# Side-chain substitutions in a minibinder against a LytR/CpsA/Psr C-terminal domain

A surface made largely of small nonpolar side chains and exposed backbone offers a binder little to grip. Alanine, valine and proline must be covered closely enough to exclude water, while the neighboring peptide groups and a glutamate still need polar partners. Such a site is found on this target, a LytR/CpsA/Psr regulator C-terminal domain-containing protein from an unclassified Pseudonocardia.

Target sequence: MQVVNASSRSGLAGEVSETLNSLGFDVGEPESADQPTTETVIRFSPDQAAAAEVLRATVPSASEVPDPGSTNVLQLVLGQSFDDVVRAPSEPIALAAPTTEASAEPAVTCT

Starting minibinder, 86 residues: SLFSEKMLRRVEEEARARGLSVEEAYERLREILRRRGLGGPRAERAIRAYIAASLLAGYKPPNQEEFVEEVARRVEEYLRRYASAS

Here is the predicted structure of the unmutated complex.
């Protein structure tokens, strides 16, 4: 996937790309738009629709915009509306539920 | 692709932790969609993608049957919306 800086903020796409990569997304080199935009959008081809849903859950300020004429496209376009929220994919896992030994490895039963 | 090895391993861990079978869900979904005239390579890729997306986006089906039904609904909507992409 690609992150595109369509905001006035220098280096934003690089920072967001690094964060998304740390969350497990396979992110290419950051890009810049020729002109800034207002909206933050996720552009995706039909073959990427499921991935776009995960990305939208990660970047809640973004709106999904399908591009039905393309293939293998997934772009996060950061507009002036981007609110700096990039969060882990939803965590249905109870790992965040605090217990006494949160830092140690769990029991081997998970294998 | 969007899903790294790290995320795919996460998908398997999520399914195991909840007692869900990804392999059984995949096979059931292939048959469901085939019976509805929506089978084929694009549908099979969509099933894999929507199984993963359902687990990663925090959607928590309470059992295997509801998991299969939810993914079937999402994949059908996807295929009908993008049917010409067959």
């Amino acid at each position: 996937m690609q992150v595109v800086n369509a905001s006035s903020r220098s280096g934003l796409a690089g920072e967001v790309s690094e964060t998304l990569n740390s969350l497990g997304f396979d992110v290419g080199e950051p890009e810049s738009a020729d002109q800034p935009t207002t909206e933050t959008v996720i552009r995706f081809s039909p073959d990427q629709a499921a991935a776009a849903e995960v990305l939208r859950a990660t970047v809640p300020s973004a709106s999904e915009v399908p591009d039905p004429g393309s293939t293998n496209v997934l772009q996060l376009v950061l507009g002036q509306s981007f609110d700096d929220v990039v969060r882990a994919p939803s965590e249905p896992i109870a790992l965040a539920a605090p217990t006494t030994e949160a830092s140690a490895e769990p029991a081997v039963t998970c294998t | 692709s969007l899903f790294s090895e790290k995320m795919l391993r996460r998908v398997e861990e999520e399914a195991r932790a909840r007692g869900l079978s990804v392999e059984e869900a995949y096979e059931r979904l292939r048959e469901i969609l085939r019976r509805r005239g929506l089978g084929g390579p694009r549908a099979e890729r969509a099933i894999r993608a929507y199984i993963a997306a359902s687990l990663l986006a925090g959607y928590k089906p309470p059992n295997q049957e509801e998991f299969v039904e939810e993914v079937a609904r999402r994949v059908e909507e996807y295929l009908r919306r993008y049917a010409s992409a067959s």

All structures and binding effects described here are predicted by computation, and none comes from an experiment.

In the starting design, binder Leu2, Phe3, Tyr50, Ala53 and Leu56 together cover Ala50, Ala51 and Val54 on a target helix, and binder Arg74 forms a salt bridge with target Glu53. To one side, binder Ser4, Lys6 and Met7 meet the target segment from Ser22 to Phe25. Binder Tyr78 and Tyr82 meet target Pro46.

Every substitution is in the binder, and each variant is compared with the parent sequence, meaning the best design up to that point.

## 1. Ser1Arg and Arg16His

If Ser1Arg and Arg16His were made, binding would probably be compromised, according to the prediction. Neither the N-terminal serine nor Arg16, in helix 1, has a steady target contact, and the variant cannot be placed reliably on the target. The contacts do not explain the loss.

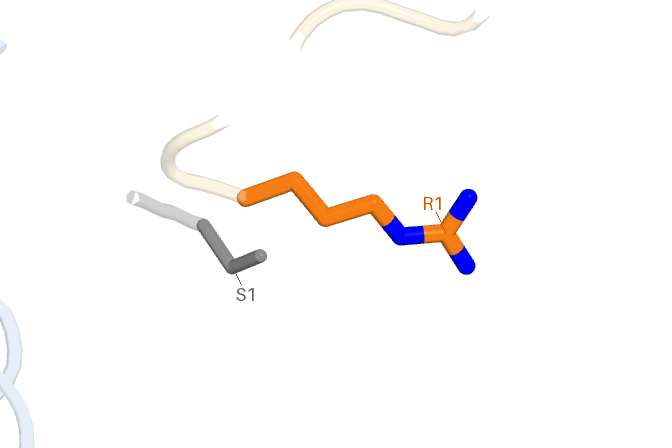
Ser1Arg, with the old side chain gray and the new one orange; target residues, blue in other close-ups, are too distant to be drawn. Throughout, dashed lines are the polar contacts of just the one model drawn; some don't hold up in repeat predictions, and the text doesn't count them.

## 2. Leu56Phe

The predicted result for Leu56Phe is a setback. In the parent sequence, Leu56 extends from helix 3 to rest against target Val54, whereas the variant has no well-defined binding position. Phenylalanine keeps the site nonpolar, so the difficulty may be the size and flat shape of its ring.

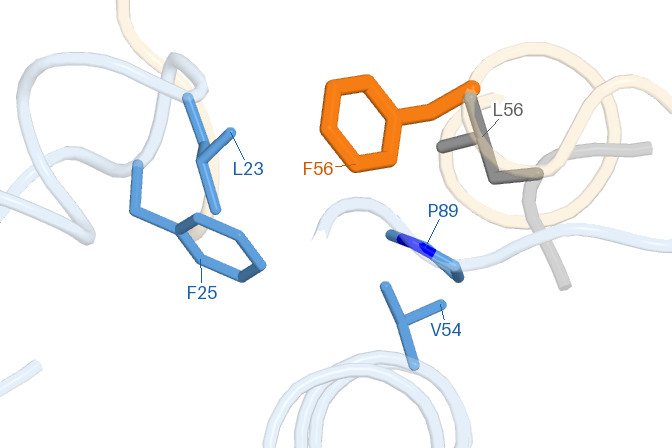
Leu56Phe with target Leu23, Phe25, Val54 and Pro89.

## 3. Arg18Trp and Ala57Phe

From what the model says, Arg18Trp with Ala57Phe likely diminishes binding greatly. Neither Arg18 in helix 1 nor Ala57 in helix 3 steadily touches the target, and the variant gives no dependable complex. A ring next to binder Leu56 could crowd the interface, but its effect cannot be separated from that of the tryptophan.

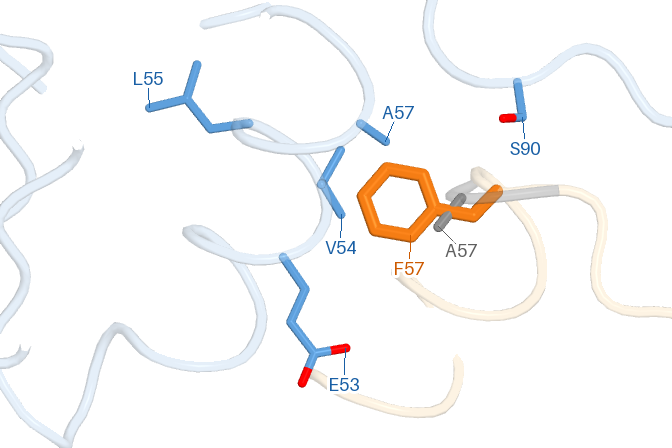
Ala57Phe, with the variant laid onto the parent's pose, near target Glu53, Val54, Leu55, Ala57 and Ser90.

## 4. Ser1Arg and Leu56Gln

Versus the parent sequence, the variant with Ser1Arg and Leu56Gln is predicted to bind far worse. Its placement on the target is uncertain. Glutamine is close to leucine in size, but target Val54 offers its amide no side-chain hydrogen bond in exchange for lost water. That mismatch is a plausible cause, although Ser1Arg may also contribute.

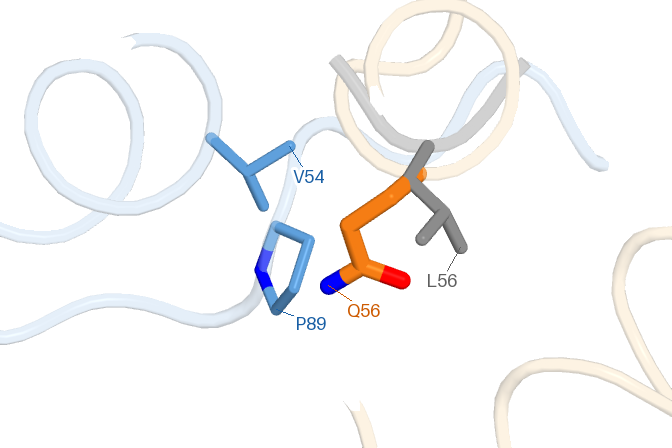
Leu56Gln, with the variant laid onto the parent's pose, near target Val54 and Pro89.

## 5. Met7Trp

With Met7Trp, binding to the target drops, per the model. Met7, in helix 1, lies against target Gly24 and Phe25. Tryptophan keeps these contacts, reaches target Val54 and hydrogen-bonds to the backbone of target Leu23 and Gly24. The added contacts do not account for the decline; perhaps flexible methionine fits here with less strain than a rigid indole.

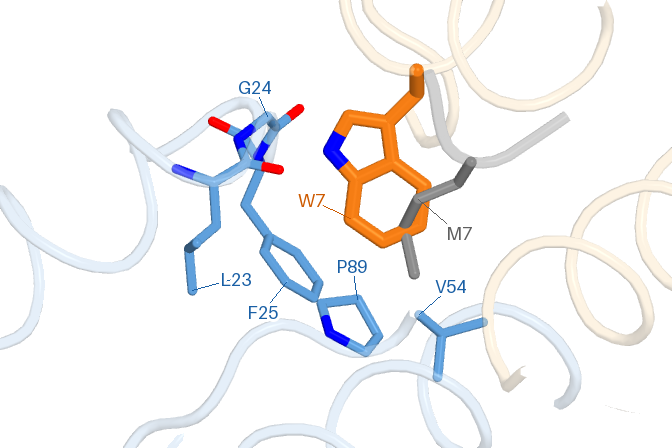
Met7Trp with target Leu23, Gly24, Phe25, Val54 and Pro89.

## 6. Ser4Ala and Gly58Ile

Following Ser4Ala and Gly58Ile, the binder is expected to bind much more weakly. No reliable arrangement of the complex emerges. Ser4, in the N-terminal loop, hydrogen-bonds to the backbone of target Gly24, and alanine has no hydroxyl to offer. Binder Gly58 lacks steady contacts, but the loop after helix 3 may need backbone angles that isoleucine adopts poorly. Either change could be responsible.

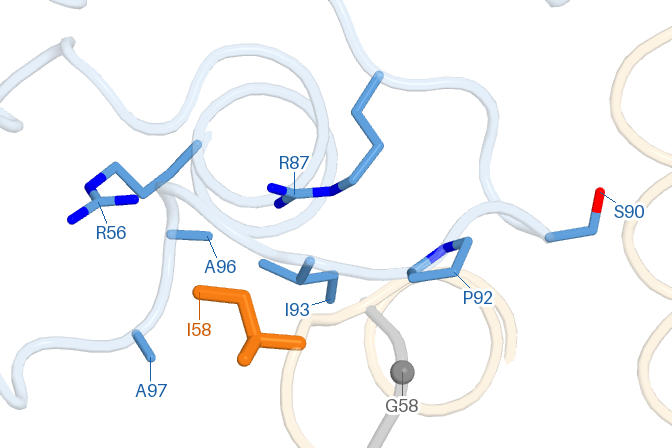
Gly58Ile with nearby target residues including Arg56, Arg87, Ser90, Pro92 and Ile93.

## 7. Leu56Lys

If Leu56Lys were made, predicted binding would be severely compromised. A charged side chain replaces the leucine that covers target Val54, and the model no longer settles on a binding position. Taken with the phenylalanine and glutamine variants, this suggests that the site needs both the nonpolar character and the shape of leucine.

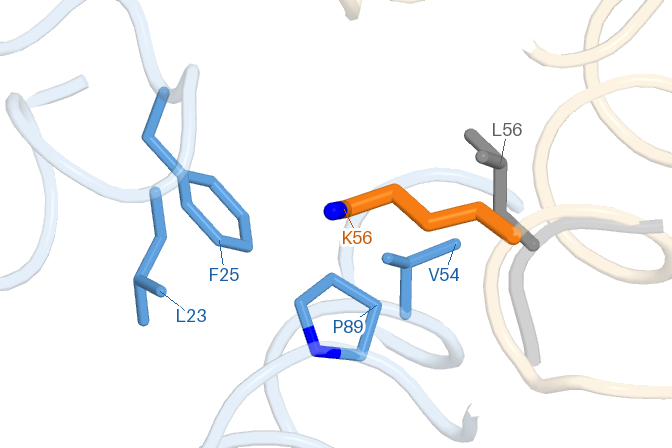
Leu56Lys, with the variant laid onto the parent's pose, near target Leu23, Phe25, Val54 and Pro89.

## 8. Glu44Asp

The predicted result for Glu44Asp is an improvement. The substitution shortens a helix 3 side chain by one methylene group while keeping its negative charge. Neither residue makes a lasting contact with the target, so the interface offers no direct explanation. Asp44 is carried forward in the parent sequence.

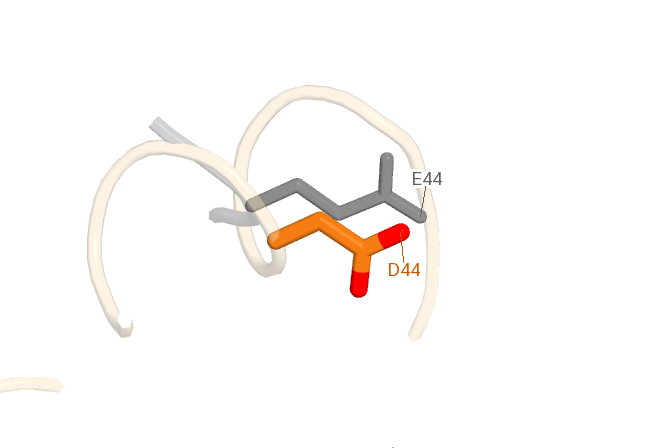
Glu44Asp, with no target residue close enough to be drawn.

## 9. Leu38Tyr and Tyr50Trp

According to the model, Leu38Tyr with Tyr50Trp likely enhances binding. Loop position 38 has no steady target contact before or after. In helix 3, Tyr50 touches only target Ala50, whereas Trp50 spreads across target Ala49, Ala50 and Glu53. Short alanine side chains leave a shallow surface that a broad indole can plausibly cover better than a phenol. The variant does not isolate this effect, and both substitutions are carried forward.

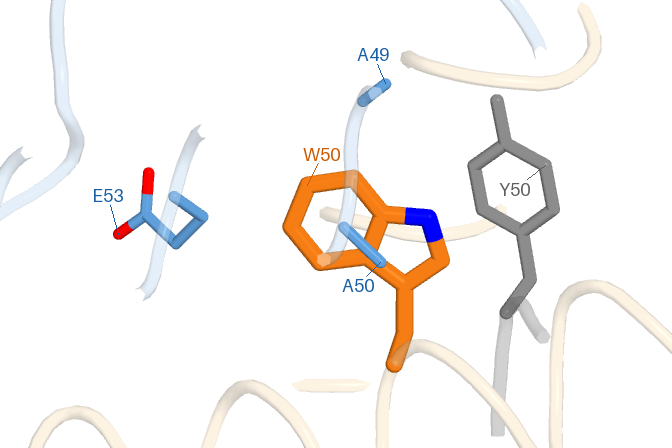
Tyr50Trp with target Ala49, Ala50 and Glu53.

## 10. Phe3Thr and Ala57Trp

Relative to the parent sequence, the variant with Phe3Thr and Ala57Trp is predicted to bind far worse. In the parent, binder Phe3 covers target Ala50, Ala51 and Val54, while binder Ala57 only grazes target Ala57 and Pro89. The variant cannot be positioned with confidence. It may suffer from losing nonpolar cover at position 3, from gaining bulk at position 57, or from both.

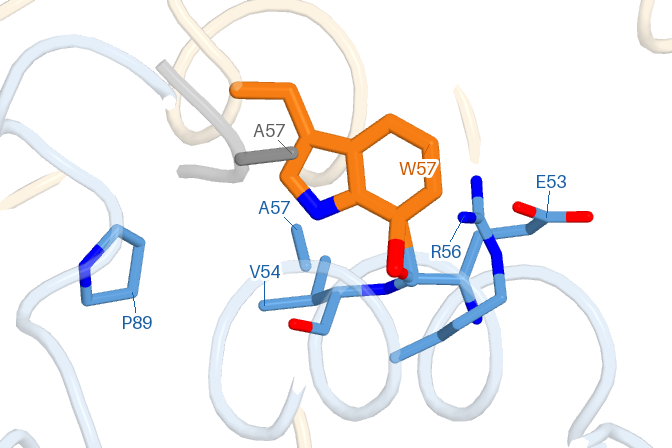
Ala57Trp with target Glu53, Val54, Arg56, Ala57 and Pro89.

## 11. Glu69Arg and Ser86Gln

With Glu69Arg and Ser86Gln, modelled binding rises. Neither position 69, in helix 4, nor the C-terminal position 86 steadily contacts the target in either form, and a hydrogen bond from binder Tyr59 to target Glu53 disappears. The contacts therefore leave the gain unexplained, although reversing a negative charge could suit this acidic target at long range. Both substitutions join the parent sequence.

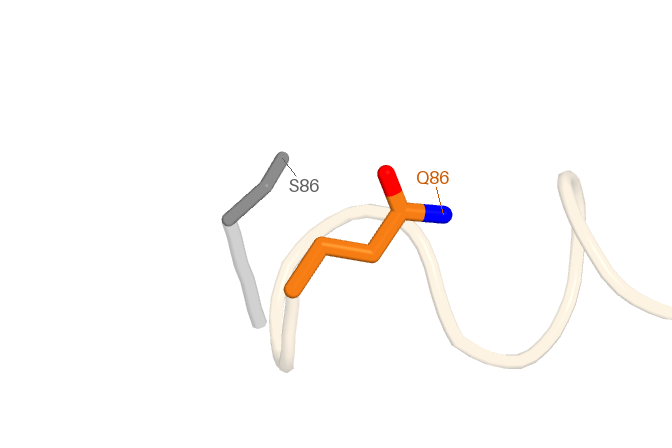
Ser86Gln, with the old binder laid onto the new pose and no target residue close enough to be drawn.

## 12. Leu2Ala

Following Leu2Ala, the binder is predicted to bind much more weakly. Leu2, in the N-terminal loop, sits against target Gln48 and Ala51 in the parent sequence. Alanine instead forms a backbone-to-backbone hydrogen bond with target Asp26, and the binder shifts. Binder Phe3 leaves target Ala50 and gains target Phe25, binder Ser4 gains a main-chain hydrogen bond with target Gly24, and binder Arg10 loses its bond to the backbone of target Leu23. The leucine appears to hold the loop in register, a role for which the new bonds do not compensate.

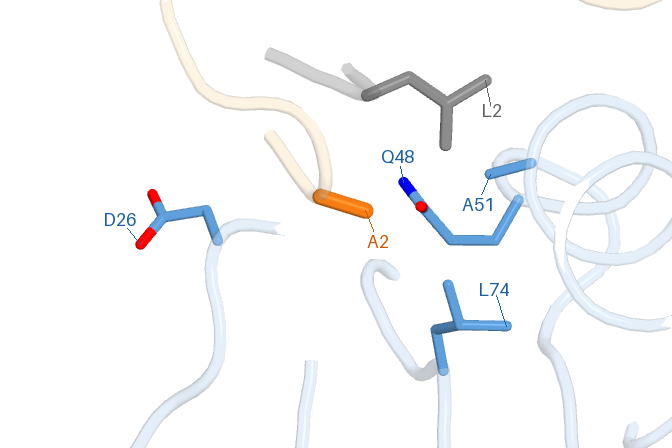
Leu2Ala, with the old binder laid onto the new pose, near target Asp26, Gln48, Ala51 and Leu74.

## 13. Leu2Ala and Tyr78Phe

If Leu2Ala and Tyr78Phe were made together, binding would be expected to suffer greatly. Ala2 scarcely reaches target Gln48 and Ala51, and the binder again moves. In helix 4, Phe78 stays against target Pro46 and Ala49 but loses the hydrogen bond that tyrosine makes to the backbone of that proline. Because Leu2Ala alone gives a large loss, the cost of removing the hydroxyl is unknown.

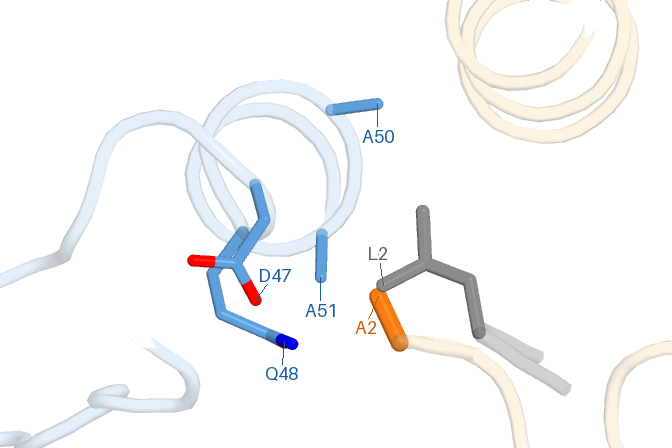
Leu2Ala with target Asp47, Gln48, Ala50 and Ala51.

## 14. Ala85Leu

The predicted result for Ala85Leu is a roughly neutral change. Ala85, at the end of helix 4, rests on target Pro46, while leucine only brushes target Pro46 and Pro68. This edge of the interface seems to tolerate a larger side chain without rewarding it. The parent sequence keeps alanine.

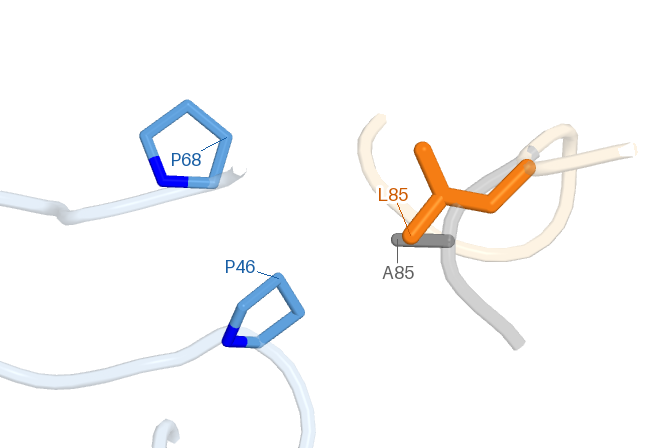
Ala85Leu with target Pro46 and Pro68.

## 15. Ala57Leu

The model indicates that Ala57Leu likely diminishes binding. Binder Ala57 makes only glancing contact with target Glu53, Ala57 and Pro89. Leucine packs against target Val54, but the binder shifts, separating its Phe3 from target Ala50 and its Arg10 from the backbone of target Leu23. Added bulk here seems to displace other contacts, a reading consistent with the paired variants containing Phe57 or Trp57.

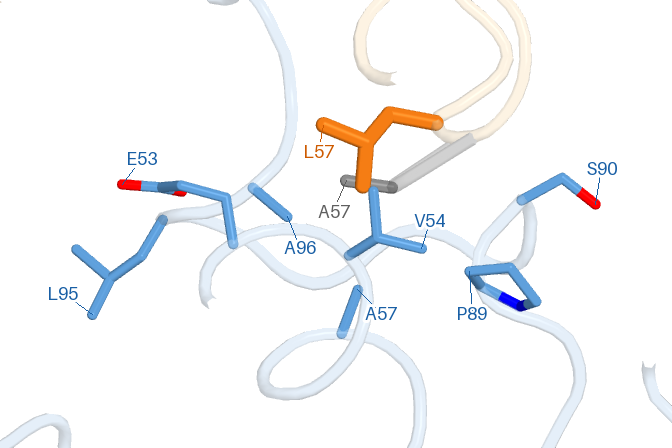
Ala57Leu with nearby target residues including Glu53, Val54, Ala57 and Pro89.

## 16. Arg18Asn and Trp50Tyr

Compared with the parent sequence, the variant with Arg18Asn and Trp50Tyr is predicted to bind worse. Position 18 has no steady target contact in either form. Restoring tyrosine at position 50 keeps the contact with target Ala50 but gives up target Ala49 and Glu53. This agrees with variant 9 in favoring the larger ring, though a second substitution again prevents firm attribution.

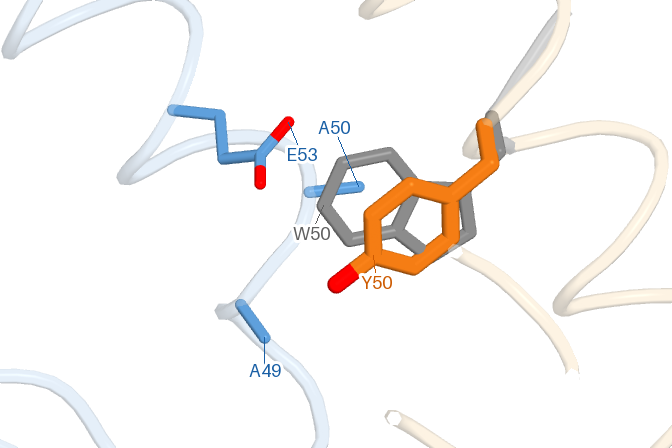
Trp50Tyr with target Ala49, Ala50 and Glu53.

## 17. Leu2Ala and Trp50Tyr

With Leu2Ala and Trp50Tyr, computed binding drops sharply. Position 2 trades its packing against target Gln48 and Ala51 for a main-chain hydrogen bond with target Asp26. Tyr50 touches target Ala50 and hydrogen-bonds to target Glu53, but covers less of the helix than tryptophan. The binder shifts, and its Phe3 and Arg10 lose their contacts with target Ala50 and Leu23, respectively. As with Leu2Ala alone, new polar contacts apparently fail to replace the lost packing.

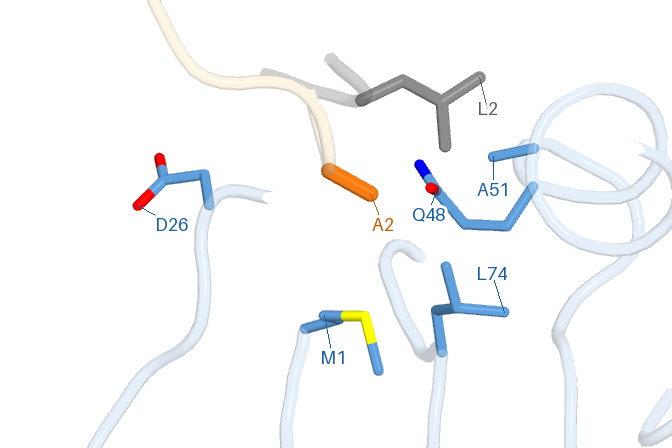
Leu2Ala, with the old binder laid onto the new pose, near target Met1, Asp26, Gln48, Ala51 and Leu74.

## The resulting design and the preferences of the site

The best design is variant 11, which carries Leu38Tyr, Glu44Asp, Tyr50Trp, Glu69Arg and Ser86Gln. It is predicted to bind far better than the starting design, and its interface is modelled with confidence.

Final sequence: SLFSEKMLRRVEEEARARGLSVEEAYERLREILRRRGYGGPRADRAIRAWIAASLLAGYKPPNQEEFVREVARRVEEYLRRYASAQ

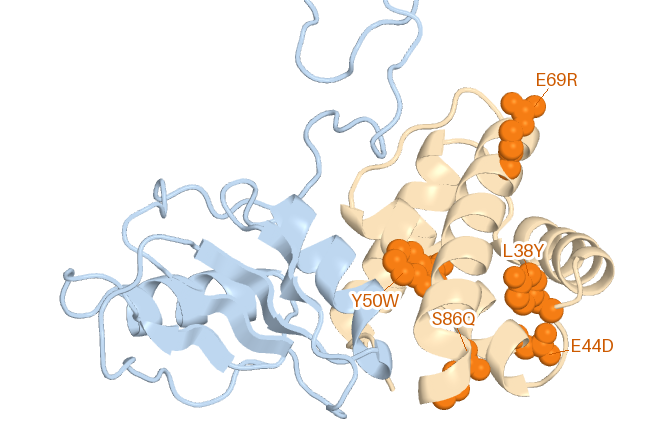
The whole final complex, with the target pale blue, the binder pale orange and the side chains that differ from the start shown as orange spheres.

The predictions favor close nonpolar cover of the target helix from Gln48 to Val54, supplied by binder Leu2, Phe3, Trp50, Ala53 and Leu56. Single substitutions support leucine at positions 2 and 56, as well as methionine over tryptophan at position 7, beside target Gly24 and Phe25. A broad aromatic ring appears preferable at position 50, on the evidence of paired substitutions. The other retained changes make no steady target contact and yield no clear rule.

Polar contacts surround this patch, although none is tested alone. Binder Ser4, Lys6 and Arg10 hydrogen-bond to the target backbone from Ser22 to Gly24, binder Lys60 bonds to the backbone of target Ser90, and binder Arg74 pairs with target Glu53. Binder Tyr78 bonds to the backbone of target Pro46 and joins binder Tyr82 and Ala85 in covering that residue.

The predictions argue against trimming binder position 2 to alanine, placing a charged, polar or aromatic side chain at position 56, or enlarging the alanine at position 57. At this site they favor side chains that fit the existing arrangement over those that gain contacts while displacing the binder.